Designing a minibinder for a galectin-8-like protein

The target is a galectin-8-like protein from Batoidea.

Target sequence: MSLNPVVNCTVAVPFNRQFPDALKADSMLVFCGRIPEDSTFFVINLQDGKDPKNIPFHFGARFEGGQDKIVYSNQQGADWAAMSEVCCDFGKRGSEFKLAFFIWNNCYQVCVNGKHSLIYDRAADMKIDTINIYGQVQINSVKVYDLRCA

Starting binder, the first reference: MNEKEIDNHFAFLDVFEGGDSFEVVLPFDKDSPKFKKAIKDASKKYKITPFKKGKNTVFRFELKK

In silico complex, binder last:
Amino acid sequence: MSLNPVVNCTVAVPFNRQFPDALKADSMLVFCGRIPEDSTFFVINLQDGKDPKNIPFHFGARFEGGQDKIVYSNQQGADWAAMSEVCCDFGKRGSEFKLAFFIWNNCYQVCVNGKHSLIYDRAADMKIDTINIYGQVQINSVKVYDLRCA
Amino acid sequence: MNEKEIDNHFAFLDVFEGGDSFEVVLPFDKDSPKFKKAIKDASKKYKITPFKKGKNTVFRFELKK
């Protein structure tokens, strides 16, 4: 039996939208899109608010220097945590790609085209209600699945 | 966690169909009988390989031929 998403929207970048009560522990967020040939970066933030109080998860894709990579961190108020980095293959520019963000109780996981890329520890009580996307990327679909749905 | 909720956590297999493999953290007690049953059921179609990333276990699901 297929699980239906609780959020299913067509989007255009830049994107900054609140989804109250949809971005909680045991959620799977699926982004579908395409990375232009000349892209150097894009960002996805999971935020507390549209003009955010906090950015519990900052995900930055980088395509400069001959190696795709992800830089990631969080911001609480004005304070950024140390930036982490991992090499990650996003596939061929111009081709479709998929990202999965899993929000777990104590961490985030990101998978790129089905491959594990990172796990980032989180405080269980960090509020997230907003997805923010900007940079040189075409994201056309955002779906959110509630993995605790009855 | 009931069987429906456990099944939901395997939704990635349906959502990302068409790929040969997928790698996910599954946030369950590895000794849970319901989790072991879900893994056993999925292993009929997928080769499932666990590997550690810090405190977490990532499971690689590879579609059998």
């Amino acid at each position: 039996m297929s699980l239906n998403p609780v959020v299913n929207c067509t989007v255009a970048v830049p994107f900054n939208r609140q989804f109250p009560d949809a971005l909680k522990a045991d959620s799977m967020l699926v982004f579908c899109g395409r990375i232009p040939e000349d892209s150097t970066f894009f960002v996805i933030n999971l935020q507390d608010g549209k003009d955010p109080k906090n950015i519990p998860f900052h995900f930055g894709a980088r395509f400069e220097g001959g190696q795709d990579k992800i830089v990631y961190s969080n911001q609480q108020g004005a304070d950024w945590a140390a930036m982490s980095e991992v090499c990650c293959d996003f596939g061929k520019r111009g081709s479709e790609f998929k990202l999965a963000f899993f929000i777990w109780n104590n961490c985030y996981q990101v998978c790129v085209n089905g491959k594990h890329s990172l796990i980032y520890d989180r405080a269980a009580d960090m509020k997230i209600d907003t997805i923010n996307i900007y940079g040189q990327v075409q994201i056309n679909s955002v779906k959110v699945y509630d993995l605790r749905c009855a | 966690m009931n069987e429906k909720e456990i099944d939901n956590h395997f939704a990635f297999l349906d959502v990302f169909e068409g790929g040969d493999s997928f790698e996910v953290v599954l946030p369950f007690d590895k000794d849970s009988p319901k989790f072991k049953k879900a893994i056993k059921d999925a292993s009929k179609k997928y080769k499932i390989t666990p590997f550690k990333k810090g405190k977490n276990t990532v499971f690689r699901f590879e579609l059998k031929k």

Every effect reported here rests on a computed assessment of a predicted interface, so neither structures nor outcomes are measured.

What does the swap E17L do in a binder loop?

Result: The variant is predicted to bind better and becomes the reference. Neither glutamate nor leucine holds a steady target contact, so the benefit may be indirect. Binder F12 now meets target M28, and binder E23 adds a backbone hydrogen bond with target H116.

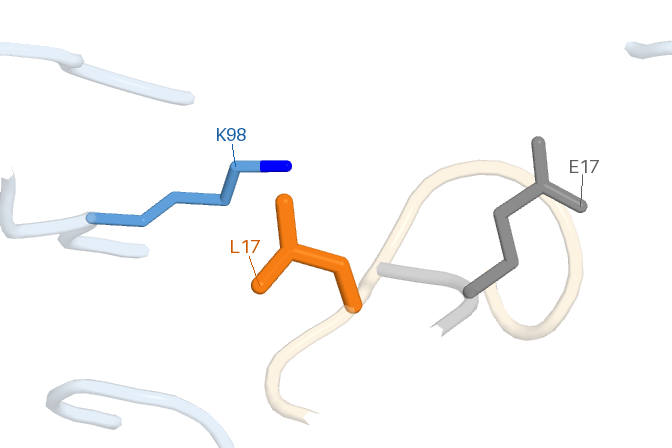
E17L near target K98, with the old side chain gray, the new one orange and target residues blue. The close-ups each come from a single predicted structure, whose polar contacts are dashed; some don't hold up in repeat predictions, and the text doesn't count them.

What happens with H9M/F22W, in the binder's first helix and first strand?

Result: Predicted binding is far worse. In the reference, H9 grazes target L147 and F22 rests against target F102, C111 and G114. The variant cannot be placed reliably. Tryptophan may be too bulky here, but either swap could be responsible.

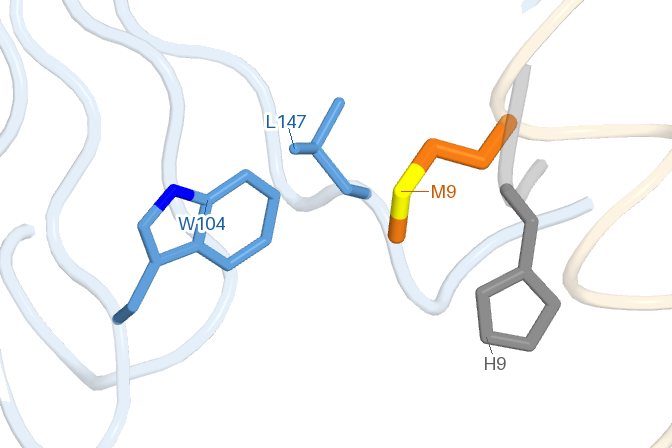
H9M with target W104 and L147.

How does E5K, a charge reversal in the first helix, fare?

Result: It is predicted to bind far worse. E5 has no lasting contact, whereas lysine forms a salt bridge with target D26. Meanwhile binder V25 and K53 lose contacts with target H116, and binder F28 leaves target W104. A new salt bridge need not improve the whole interface.

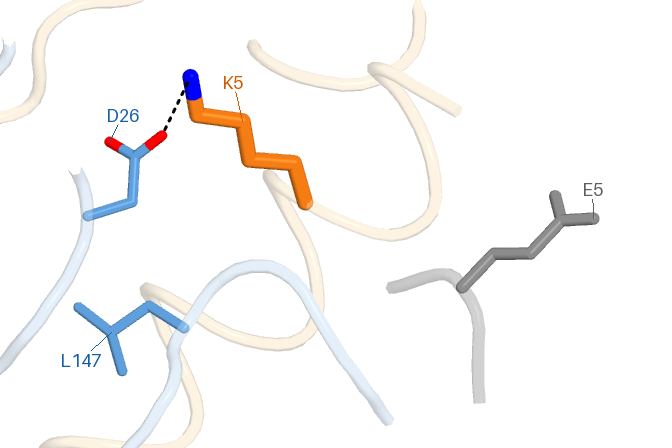
E5K with target D26 and L147, the old binder overlaid on the new pose.

What if two aromatic side chains shrink, as in F16T/F22V?

Result: Predicted binding is better, and both swaps join the reference. In the loop, F16 lies against target K98, A100 and G114, while T16 hydrogen bonds to K98 through its backbone. On the strand, V22 gives up target F102 and C111 and only brushes G114. Binder L17 now reaches target V30 and A100 and forms a backbone hydrogen bond with G114. The smaller side chains may make room for this leucine, though neither swap can be credited alone.

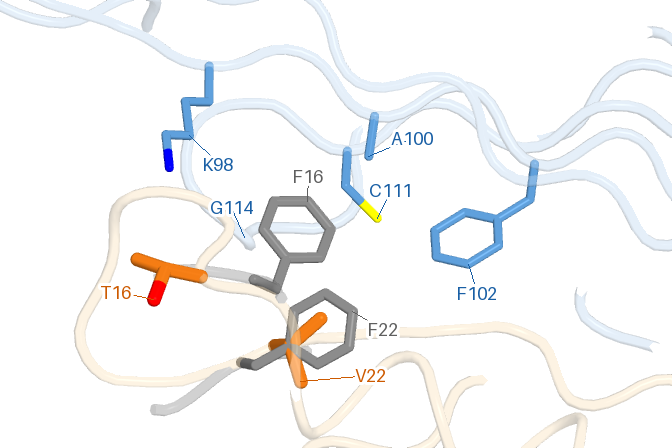
F16T/F22V with target K98, A100, F102, C111 and G114.

What does V15G do in the same loop?

Result: The variant is expected to bind far worse. V15 sits against target M28 and Y145, and with glycine no dependable pose emerges. Removing the side chain probably costs hydrophobic packing and loosens the loop.

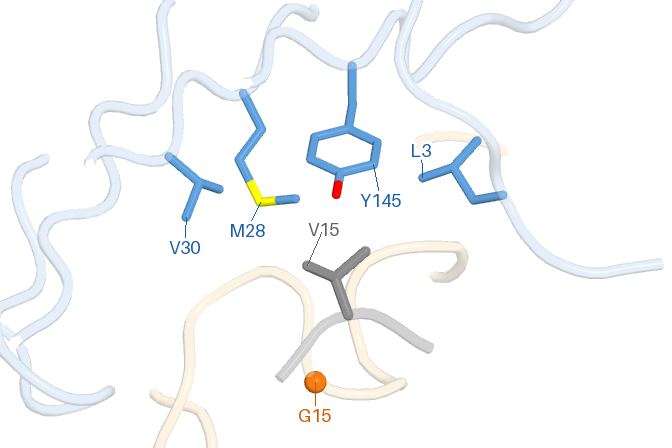
V15G laid onto the earlier pose, with target L3, M28, V30 and Y145.

How does the helix and loop pair N8E/L17N compare?

Result: Modelled binding is far worse, and the binder shifts. L17 lies on nonpolar target M28, V30 and A100, whereas asparagine hydrogen bonds to target N113 and the E96 backbone. Binder position 8 trades target R148 and C149 for L3, losing a hydrogen bond. The new polar contacts apparently fail to compensate, but the two effects cannot be separated.

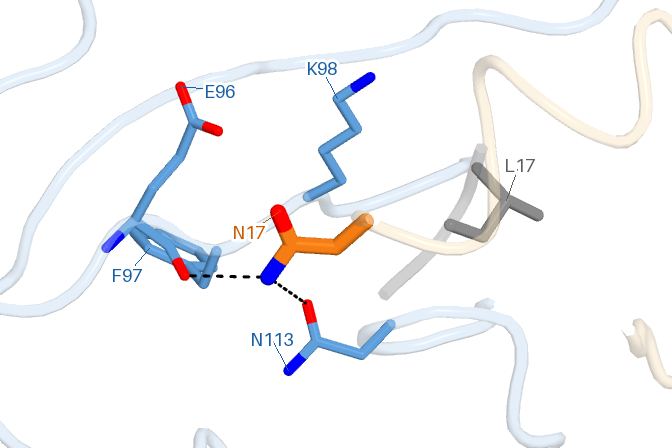
L17N with target E96, F97, K98 and N113, the old binder overlaid on the new pose.

What comes of V24M in the first strand?

Result: This variant is predicted to bind better and is the new reference. Valine touches only target F102, while methionine also reaches W104. Its longer, flexible nonpolar side chain plausibly fits along both rings. Binder D7 also gains target C149, and binder N8 hydrogen bonds to target D26.

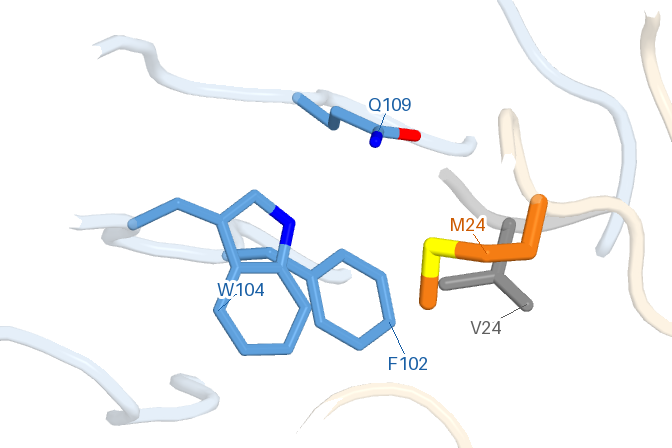
V24M with target F102, W104 and Q109.

What does E5K do in this reference?

Result: The prediction is again far worse. Neither side chain keeps a target contact, yet the binder moves, separating its D7 from target C149 and its N8 from target D26. The charge reversal may alter how the helix sits.

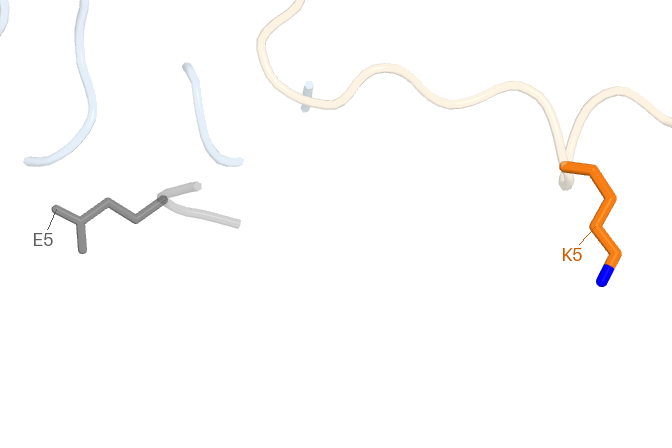
E5K, with the old binder overlaid on the new pose.

What about E5K/P50T, which also changes the second strand?

Result: The pair is predicted to bind far worse. K5 now touches target R148, while binder position 50 stays off the target. The same D7 and N8 contacts disappear, and P50T offers no evident rescue.

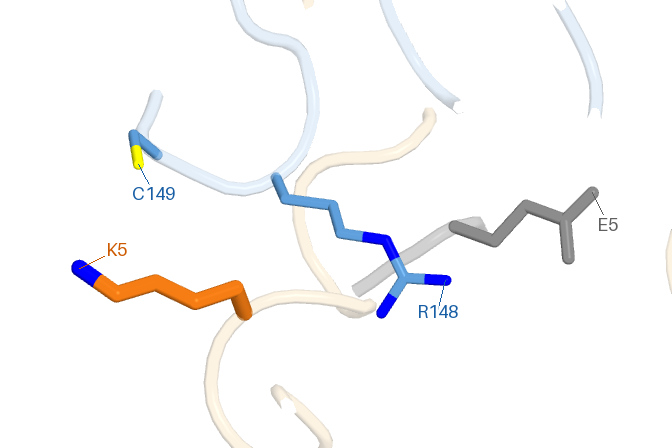
E5K with target R148 and C149, the old binder overlaid on the new pose.

How does F12I/D14L fare in the first helix?

Result: Computed binding is far worse, with a shifted pose. I12 retains phenylalanine's partners, target M28 and F102, and adds L147. L14 loses the packing and backbone hydrogen bond that D14 makes with target L3. That loss may matter, although neither swap is tested alone.

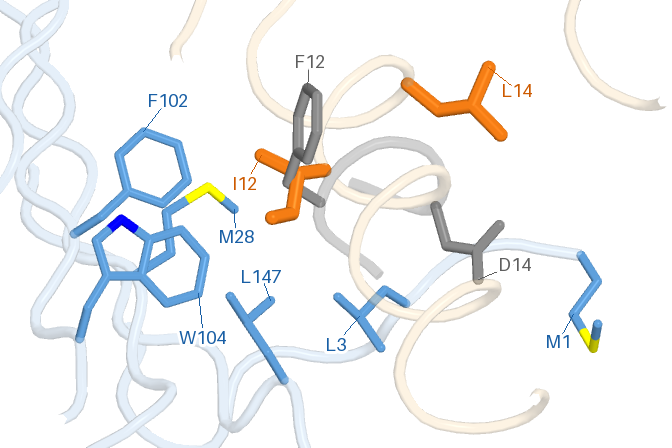
F12I/D14L with target M1, L3, M28, F102, W104 and L147.

What does K52Q do in the second strand?

Result: Predicted binding is about the same, and the reference stays. Neither residue engages the target, which suggests this positive charge matters little to the interface.

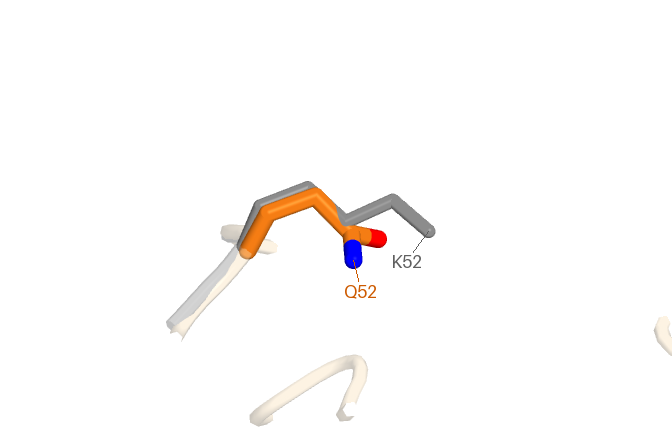
The binder swap K52Q.

What happens when V22Q puts an amide on the first strand?

Result: The variant is modelled to bind far worse. Glutamine touches target G114 more fully than valine does, but binder D7 and N8 lose contacts with target C149. A longer polar side chain may be a poor match beside the nonpolar target F102 and C111.

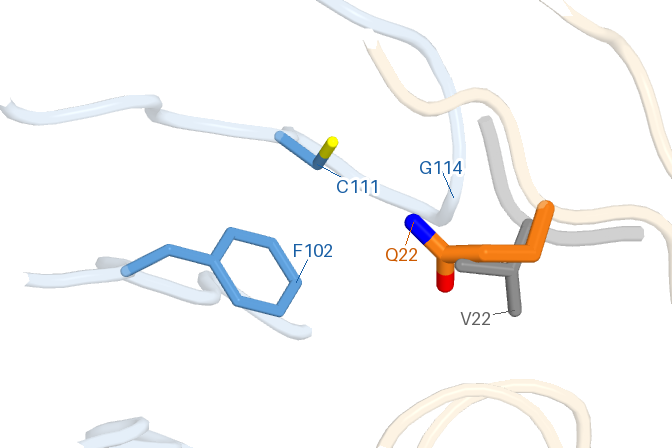
V22Q with target F102, C111 and G114.

How does the loop swap K30T compare?

Result: It comes out far worse in the prediction. Neither lysine nor threonine contacts the target steadily. The binder's helix loses contacts with target C149 and D26 while its T16 and L17 gain others, but the contacts do not explain why.

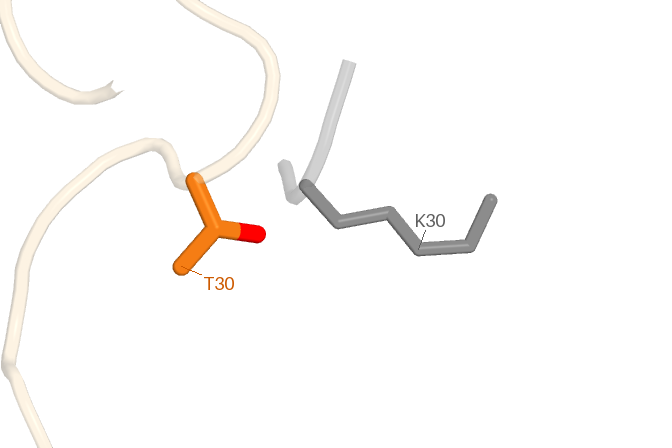
The binder swap K30T.

What follows from H9Q/L13I in the first helix?

Result: Binding is predicted to be far worse. H9 rests on target W104, a contact glutamine does not keep, and the binder shifts. Binder position 13 has no steady partner either way, so losing the histidine ring is a plausible but unproven cause.

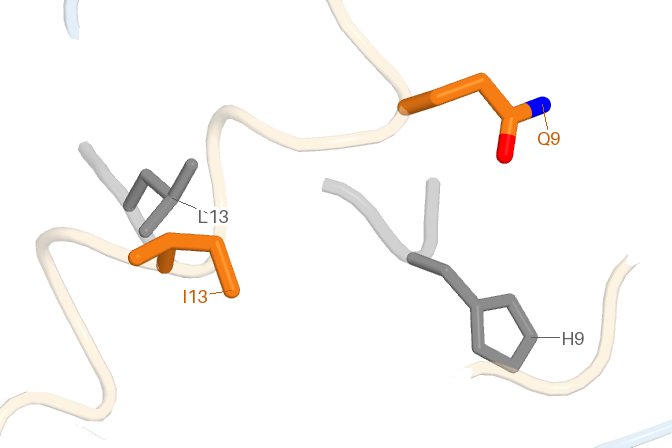
H9Q/L13I, with the old binder overlaid on the new pose.

What does M24H do in the first strand?

Result: Expected binding is far worse. Histidine keeps target F102 but loses W104. Its rigid, more polar ring seems less able than methionine to cover both aromatic residues.

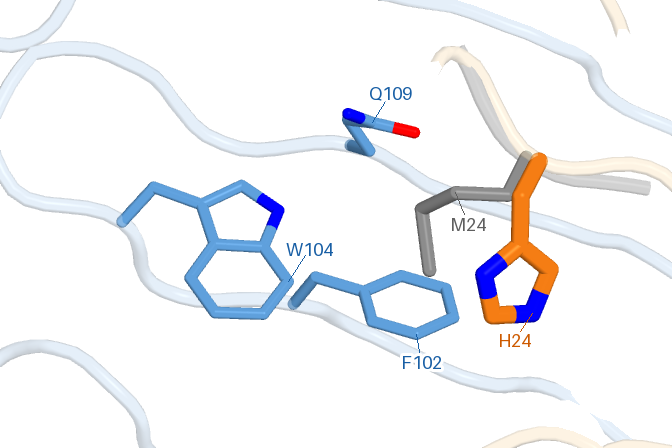
M24H with target F102, W104 and Q109.

How does E5K/K37R, with a swap in each helix, fare?

Result: It is predicted to bind worse. K5 gains a salt bridge with target D26 and touches W104 and L147, while binder position 37 remains without a partner. The pose changes and binder N8 loses D26, so the lysine may displace a useful contact here.

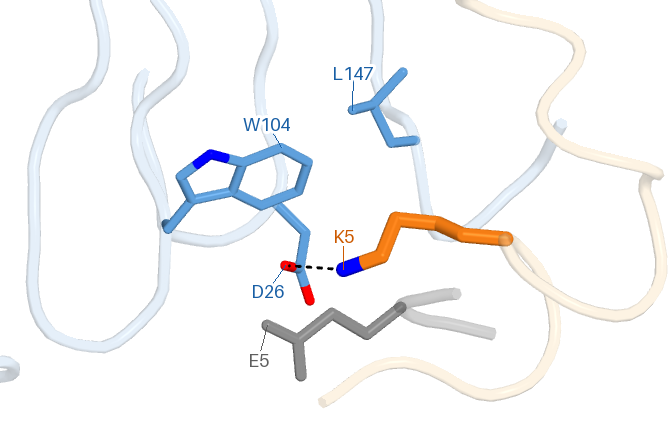
E5K with target D26, W104 and L147, the old binder overlaid on the new pose.

What comes of I39M in the second helix?

Result: The prediction is essentially unchanged, and the swap is not kept. Both side chains are nonpolar and neither holds on to the target. Binder F12 loses target M28 at no apparent cost.

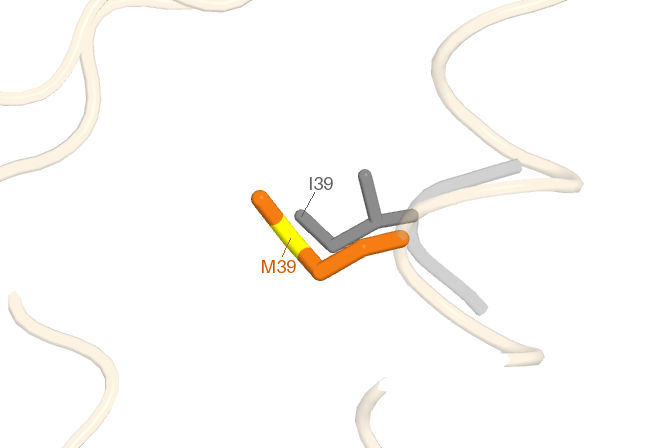
The binder swap I39M.

What does H9R do in the first helix?

Result: This variant is predicted to bind far worse. Arginine loses histidine's contact with target W104, the pose moves, and binder D7 and N8 leave target C149 and D26. As a single swap, it supports the idea that the compact ring helps seat the helix.

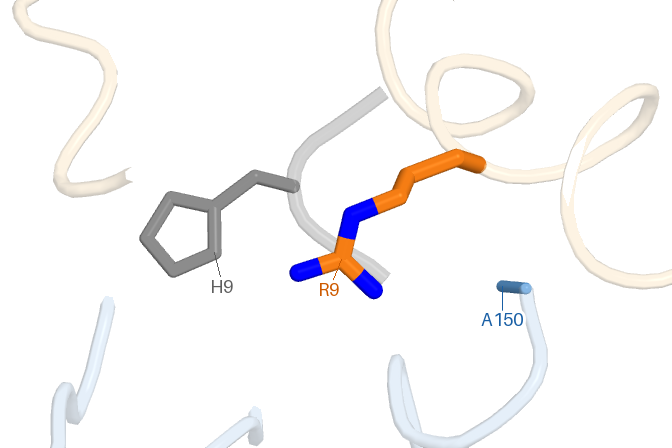
H9R with target A150, the old binder overlaid on the new pose.

How does V22R in the first strand compare?

Result: Modelled binding is far worse. Arginine, like valine, only skims target G114, but the binder shifts and its helix loses contacts with target L147 and C149. As with glutamine, a long polar side chain appears unsuitable.

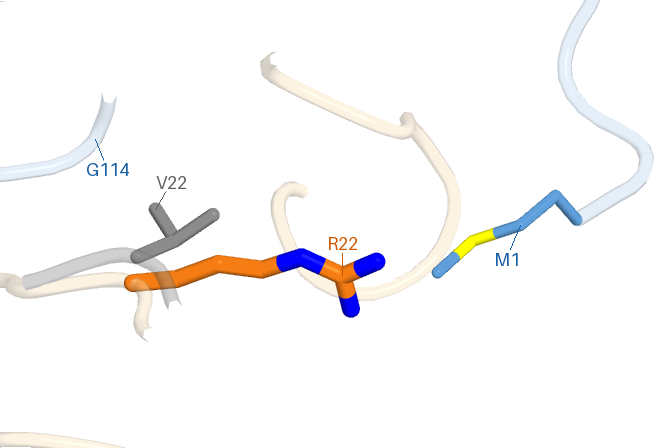
V22R with target M1 and G114.

The best design overall carries F16T/E17L/F22V/V24M. It is predicted to bind far better than the start, with a confidently modelled interface.

Final sequence: MNEKEIDNHFAFLDVTLGGDSVEMVLPFDKDSPKFKKAIKDASKKYKITPFKKGKNTVFRFELKK

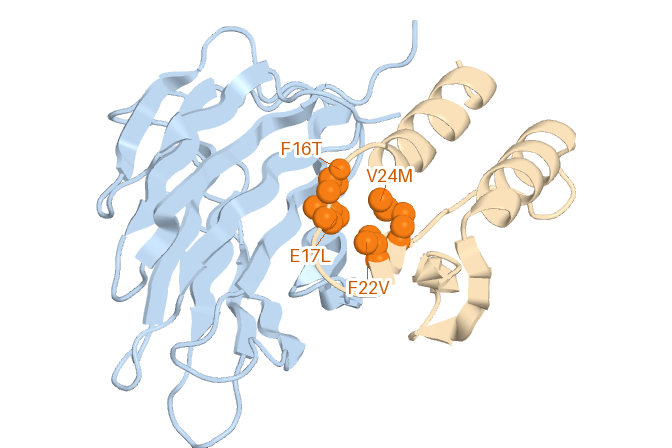
The final complex, with the target pale blue, the binder pale orange and side chains that differ from the start as orange spheres.

The predictions favor nonpolar side chains on two target patches. Binder V15 and L17 cover target M28, V30 and Y145, while a flexible M24 spans target F102 and W104, joined by the rings of binder F12 and H9. Small residues at binder positions 16 and 22 are favored as a pair. Hydrogen bonds complete the interface: the backbone of binder E23 and V25 meets target G114 and Q109, and binder N8 links to target D26 and C149.

The predictions argue against glycine at binder position 15, long polar residues at 22, histidine at 24 and arginine at 9. They also disfavor threonine at 30, despite its lack of target contact, and lysine at 5, even when it forms a salt bridge.